The target is odorant binding protein 19 from Harmonia axyridis.

Target sequence: MKIVLVILLVASVWTGSKGYTSDEWKDFMRNLEAECQKETGVEYAKVLKAKEDESIDKSDKLLLKFVYCVSKTAGFVDDETNLNRDTMKMHLQNFGVSDDDLTKSFQVCSKKTETDIQIQVALFYECFHRYLPLKMKNN

Starting binder sequence: SLKEELEELGKERRKLIMKVLDILVEFIKENKLGEEESDEVYDIASDISIEIDKIFKKEMKKVKKEYKQ

Backbone model:
């Protein structure tokens, strides 16, 4: 809670200042992922494989919980799998994603097709990674 | 290096996937499609992106295997 609040405040400051480098964003996301790995108990090797593959094994319950934890903690989704476009824009524009590309990707990727919240969030992640820069993959 | 080759394939993949979407968005605009018809086009874009993604991931696995040998 306290560390999550700090992470959200730092993200807000990034939009209000000259912006952070790609390395600063990588550090922010690394810390967030470490907290979610601790919370879910997912094996780090499974996380690395998912990043490499850009695909989430939907049979791996701990990995699903991890992806959901990261996405929710970063503010990308809420408890009802509604995507937060403004938060996503803030994150992805730090890596050179144009507003036009984000808008088009959102049109394709925001459709809800699953009732399982964790599966749906995994599908969102996979869809956006297909369209937008792989800077998050190389993180 | 392996890292550089995989990064180039990833850039090519994303460029192609976004190009398909650009073409389909232009199709929507030129034909003045309504919301429901546009949603169907976006579903097609998603399906194509999944197939392009599969093709490139297969190529990346091949490259990794060659590098290990």
């Amino acid at each position: 809670m306290k560390i999550v609040l700090v992470i959200l405040l730092v993200a807000s400051v990034w939009t209000g200042s000259k912006g952070y480098t790609s390395d600063e964003w990588k550090d922010f996301m690394r810390n967030l992922e470490a907290e979610c790995q601790k919370e879910t108990g997912v094996e780090y090797a499974k996380v690395l494989k998912a990043k490499e593959d850009e695909s989430i094994d939907k049979s791996d319950k701990l990995l699903l919980k991890f992806v959901y934890c990261v996405s929710k903690t970063a503010g990308f989704v809420d408890d009802e799998t509604n995507l937060n476009r403004d938060t996503m824009k803030m994150h992805l524009q730090n890596f050179g994603v144009s507003d036009d590309d984000l808008t088009k990707s959102f049109q394709v990727c925001s459709k809800k097709t699953e009732t399982d919240i964790q599966i749906q969030v995994a599908l969102f992640y996979e869809c956006f990674h297909r369209y937008l820069p792989l800077k998050m993959k190389n993180n | 290096s392996l890292k550089e080759e995989l990064e180039e394939l990833g850039k090519e993949r994303r460029k192609l996937i976004m190009k398909v979407l650009d073409i389909l968005v232009e199709f929507i605009k030129e034909n003045k499609l309504g919301e429901e018809e546009s949603d169907e086009v976006y579903d097609i874009a998603s399906d194509i992106s999944i197939e392009i993604d599969k093709i490139f991931k297969k190529e990346m696995k091949k490259v990794k295997k060659e590098y290990k040998q």

All structures here are predicted, and every binding outcome is computed from them rather than measured.

## Design 1

What happens when the binder's Asp22 changes to Glu and its Tyr42 to Leu?

The design ranks far worse than the start, which remains the current lead. Asp22, in helix 1, originally forms a salt bridge with target Lys104, while Tyr42, in helix 2, rests against target Gln107 and Val108. The mutant cannot be placed reliably, so neither mutation can be singled out.

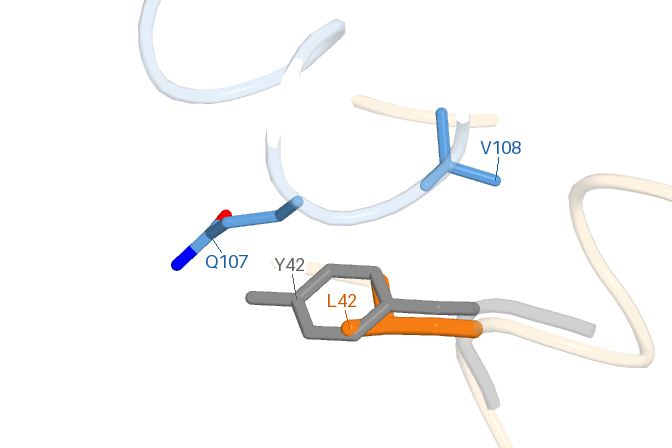
Tyr42 to Leu, with the old side chain gray, the new one orange, and target Gln107 and Val108 blue. Only one of the repeated predictions is pictured each time, with dashes for its possible hydrogen bonds; the text follows the consensus of the predictions, so the two can differ.

## Design 2

How does the starting binder respond to Gly10 to Arg and Ser46 to Leu?

Computed binding goes up, and both mutations carry forward. Gly10 has no stable partner, whereas arginine reaches target Glu52 with a salt bridge and a backbone hydrogen bond. Ser46 only grazes the target, whereas leucine settles against its hydrophobic Val108. Either change could account for the gain.

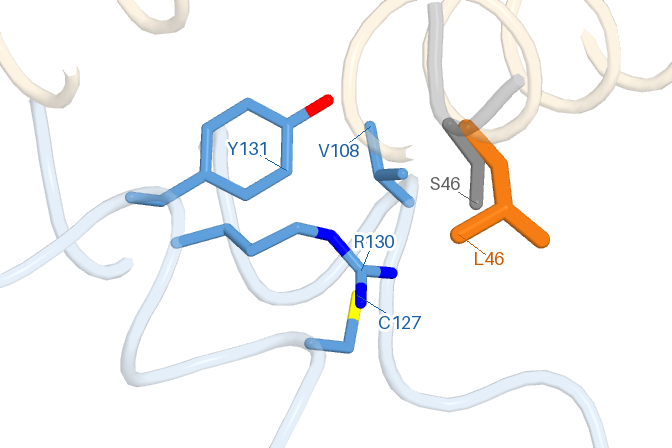
Ser46 to Leu beside target Val108, Cys127, Arg130 and Tyr131.

## Design 3

Where do Arg10 to Ser and Lys64 to Asn leave the ranking?

It stays about level, and the current lead is kept. Both salt bridges to target Glu52 disappear, while binder Arg14 gains hydrogen bonds to the backbone of target His129 and Leu132. Those bridges may matter little, or the new bonds may compensate.

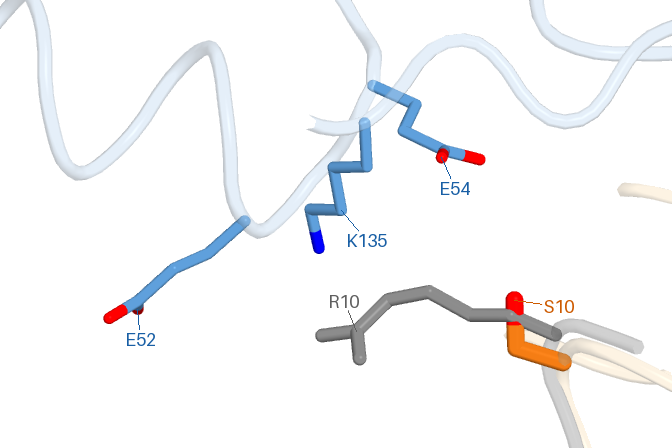
Arg10 to Ser near target Glu52, Glu54 and Lys135.

## Design 4

What follows from Met18 to Leu together with Ala45 to Met?

The modelled interface deteriorates sharply. Met18 lies against target Asp101 and Tyr131, which leucine hardly reaches. Met45 contacts target Val108 and Tyr131 but lacks alanine's backbone hydrogen bond to that tyrosine. Lost reach at 18 or added bulk at 45 could be responsible.

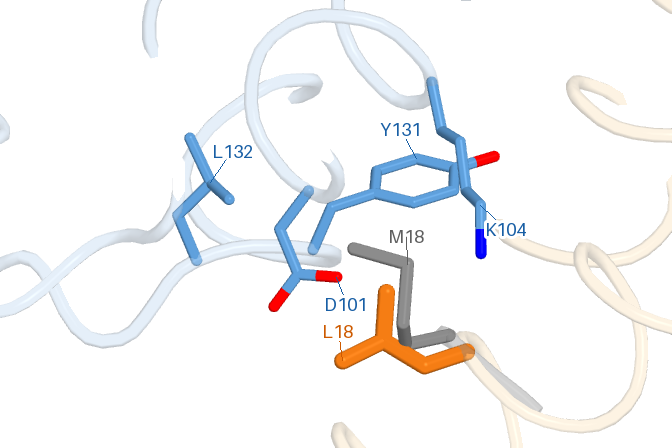
Met18 to Leu with target Asp101, Lys104, Tyr131 and Leu132.

## Design 5

How does a design with Leu21 to Asn and Lys64 to Arg fare?

It ranks worse. Leu21 nestles among target Lys104, Val108 and Tyr131; polar asparagine keeps only the tyrosine, adding a hydrogen bond to it. Since Arg64 preserves the salt bridge to target Glu52, lost hydrophobic packing at 21 seems the likelier cause.

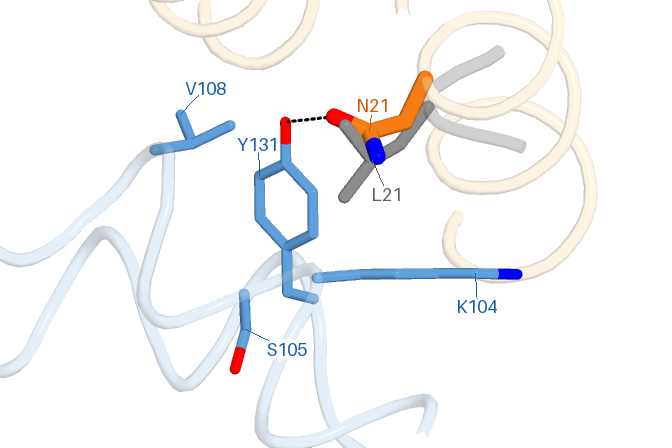
Leu21 to Asn among target Lys104, Ser105, Val108 and Tyr131.

## Design 6

What does Leu21 to Tyr do by itself?

Computed binding goes down. Tyrosine touches the same three target residues as leucine, but binder Met18 loses its contact with target Asp101, and binder Val25 its contact with target Lys104. The larger ring may be nudging its helix 1 neighbours away from the surface.

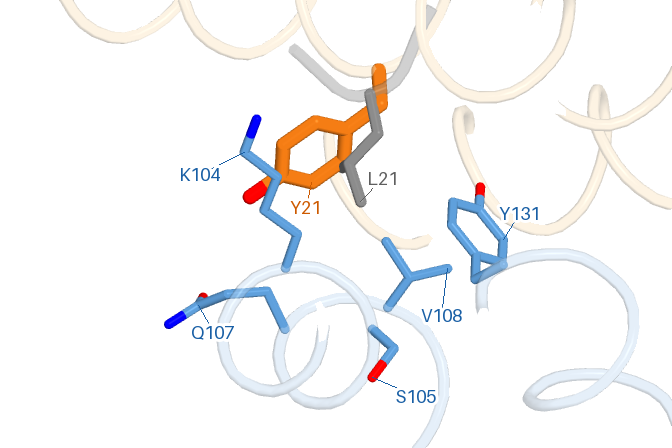
Leu21 to Tyr among target Lys104, Ser105, Gln107, Val108 and Tyr131.

## Design 7

What is the effect of pairing Ile17 to Asn with Ile50 to Trp?

The design ranks about the same, so the pair is not adopted. Ile17 leans on target Arg130 and Tyr131; asparagine keeps the tyrosine contact and hydrogen bonds to the arginine's backbone. At position 50, tryptophan merely brushes target Arg130, as isoleucine does.

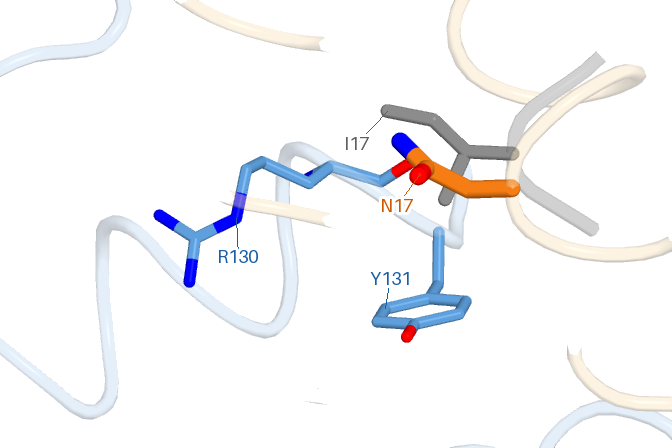
Ile17 to Asn beside target Arg130 and Tyr131.

## Design 8

How do Ile17 to Arg and Asp43 to Asn compare with the current lead?

By the model, this design is less likely to bind. Arg17 adds a salt bridge to target Glu54 and a hydrogen bond to the backbone of target Arg130, but puts positive charge beside that arginine, and binder Arg14 loses its own bridge to Glu54. Neutral Asn43 gives up the salt bridge with target Lys111. Either change in charge could be costly.

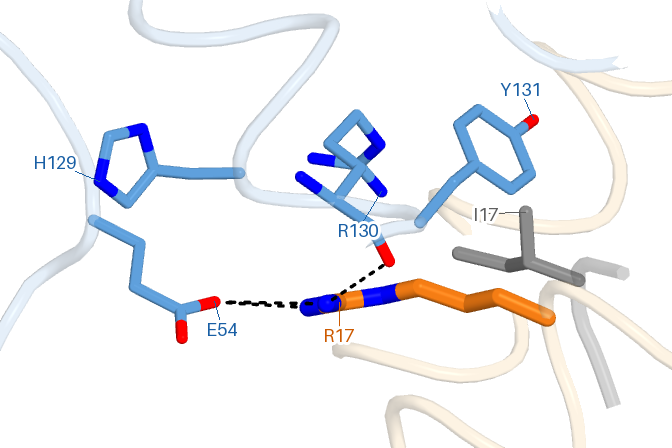
Ile17 to Arg with target Glu54, His129, Arg130 and Tyr131.

## Design 9

What comes of Ala45 to Lys combined with Leu46 to Gly?

Computed binding falls steeply, and no dependable bound arrangement emerges. In the current lead, Ala45's backbone bonds to target Tyr131 and Leu46 covers target Val108. A long, charged lysine may fit poorly here, while glycine removes a hydrophobic side chain and could weaken the helix.

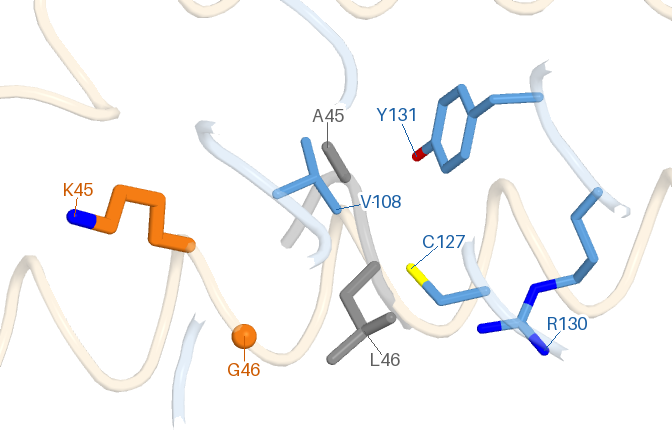
Ala45 to Lys and Leu46 to Gly, overlaid on the earlier design's pose, with target Val108, Cys127, Arg130 and Tyr131.

## Design 10

What if the binder's Asp53 changes to Tyr?

The modelled interface deteriorates. Tyrosine retains aspartate's contact with target Arg130 and also reaches target Glu54, whose salt bridge shifts from binder Arg14 to Arg10. Arg10 also loses its hydrogen bond to the backbone of target Glu52. Disturbing this polar network may cost more than the extra packing provides.

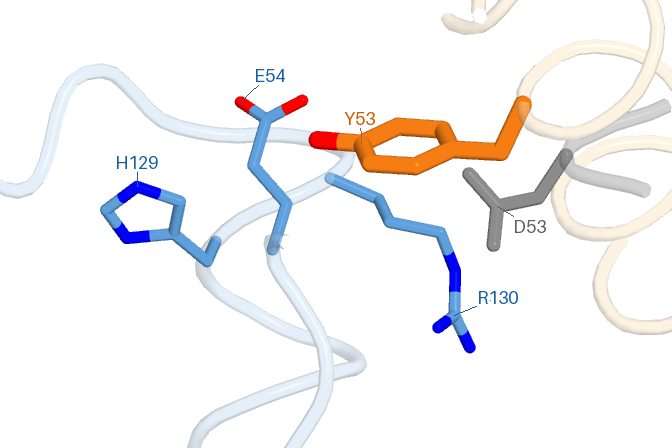
Binder Asp53 to Tyr near target Glu54, His129 and Arg130.

## Design 11

How does Ile17 to Asn perform alone?

It ranks better and becomes the current lead. Asparagine again trades packing against target Arg130 for a hydrogen bond to its backbone, while staying against target Tyr131. A small amide seems well suited to this accessible stretch of backbone. The comparison suggests that Trp50 cancels the benefit in design 7, though its contacts do not show why.

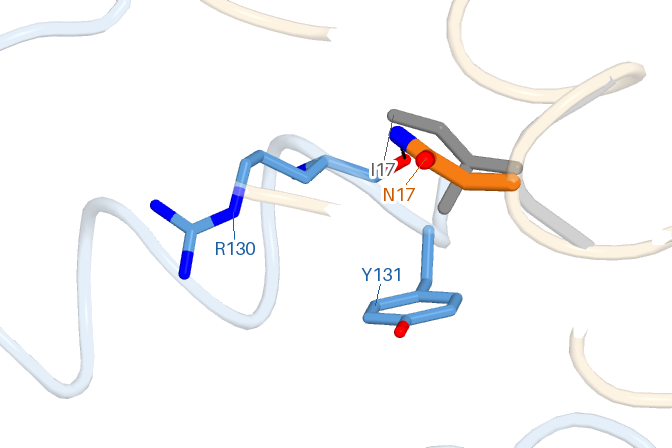
Ile17 to Asn with target Arg130 and Tyr131.

## Design 12

What does the model make of Tyr42 to Phe?

Computed binding is essentially unchanged, and Tyr42 stays. Both rings lie against target Gln107 and Val108, which suggests that the ring supplies the useful contact and the hydroxyl contributes little.

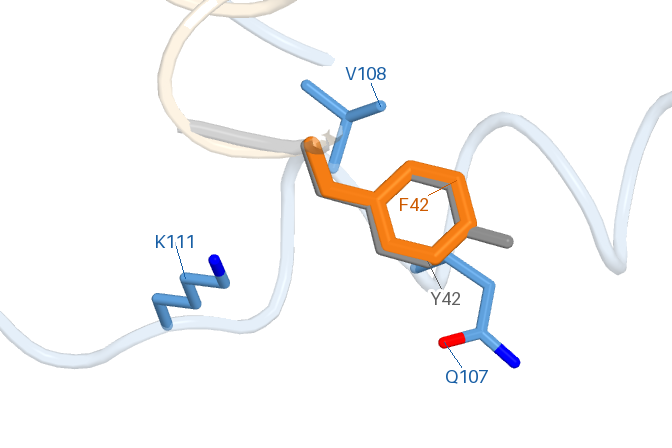
Tyr42 to Phe beside target Gln107, Val108 and Lys111.

## Design 13

Where does a design carrying Asn17 to Tyr and Asp22 to Asn rank?

It ranks far worse than the current lead. Tyr17 touches target Arg130 and Tyr131 without asparagine's backbone hydrogen bond, and Asn22 reduces the salt bridge with target Lys104 to a hydrogen bond. Binder Ala45 also loses its bond to target Tyr131. The damage may come from either site or both.

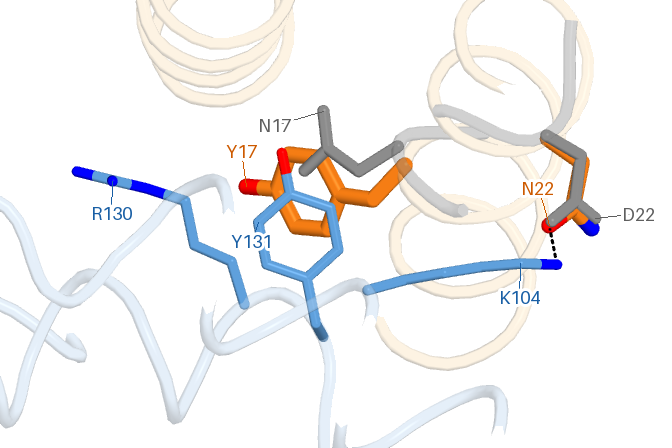
Asn17 to Tyr and Asp22 to Asn with target Lys104, Arg130 and Tyr131.

## Design 14

What results from Asp22 to Arg plus Tyr42 to His?

The model finds this design much less likely to bind. Arg22 pairs with target Asp101 but only rests against target Lys104, losing that salt bridge. His42 keeps the contacts with target Gln107 and Val108, using a smaller, more polar ring. Charge reversal is a plausible cause, although the ring change may contribute.

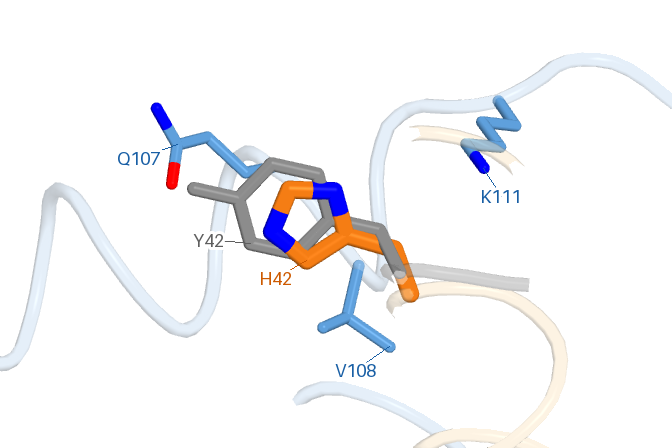
Tyr42 to His beside target Gln107, Val108 and Lys111.

## Design 15

How do Arg13 to Met and Leu46 to Tyr affect the interface?

The modelled interface improves, and both mutations join the current lead. Position 13 exchanges a salt bridge with target Glu54 for packing against target Arg130. Tyr46 keeps leucine's contact with target Val108 and extends to target Cys127. Binder Arg14 also gains hydrogen bonds to the backbone of target His129 and Leu132. Broader nonpolar contact may explain the gain, but neither mutation is tested alone.

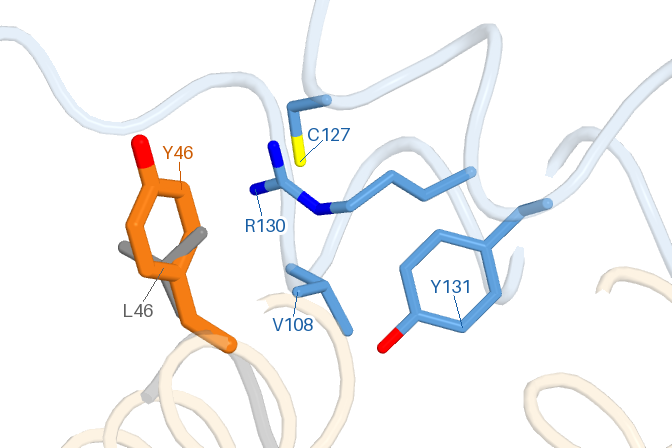
Leu46 to Tyr among target Val108, Cys127, Arg130 and Tyr131.

## Design 16

What happens with Glu7 to Lys and Leu21 to Asp?

The design ranks far worse, with no trustworthy placement on the target. In the current lead, Glu7 only skims target Lys135, whereas Leu21 sits among target Lys104, Val108 and Tyr131. Putting a short, charged side chain into that packed site is the more probable cause.

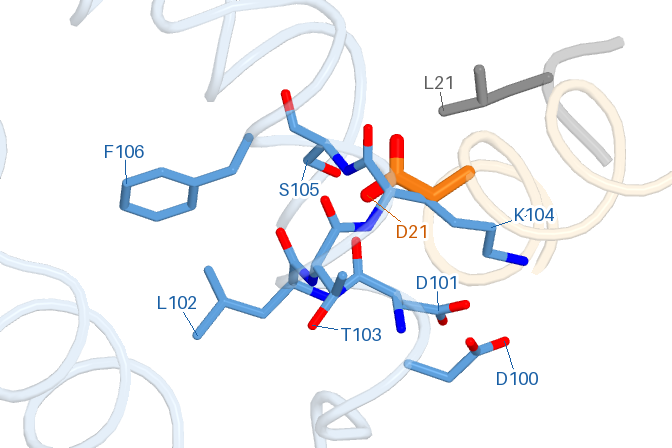
Leu21 to Asp, overlaid on the earlier design's pose, with target residues Asp100 through Phe106.

## What the predictions favor

Design 15 is the best overall and ranks far better than the start. It carries Gly10 to Arg, Arg13 to Met, Ile17 to Asn and Ser46 to Tyr.

Final binder sequence: SLKEELEELRKEMRKLNMKVLDILVEFIKENKLGEEESDEVYDIAYDISIEIDKIFKKEMKKVKKEYKQ

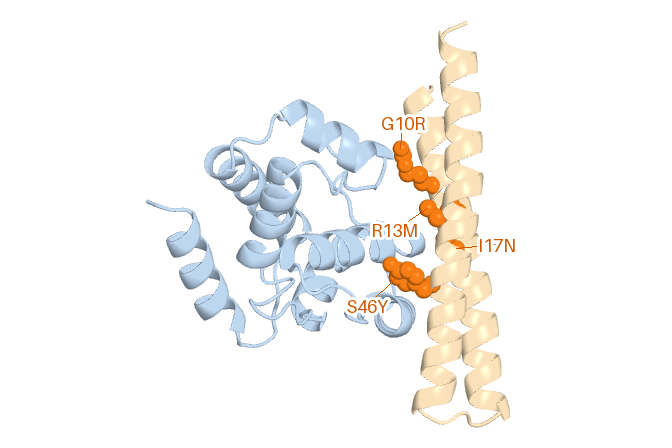
The final complex, with the target pale blue, the binder pale orange, and side chains that differ from the start as orange spheres.

The predictions favor hydrophobic coverage of the target around Val108 and Tyr131. On the binder, that means leucine at 21, tyrosine or phenylalanine at 42, and probably a large side chain such as tyrosine at 46. Methionines at 13 and 18 and a small alanine at 45 complete the packing, though the evidence for these comes from paired mutations.

Around this patch, the favored polar contacts run from binder Asn17 to the backbone of target Arg130, and from binder Arg14 to target Glu54 and the backbone of His129 and Leu132. Aspartates at binder positions 22 and 43 appear worth keeping opposite target Lys104 and Lys111.

The predictions disfavor tyrosine at binder positions 21 and 53. Less certainly, they argue against polar or charged residues at 21, bulky ones at 17, 45 or 50, and removing the negative charges that face the target's lysines.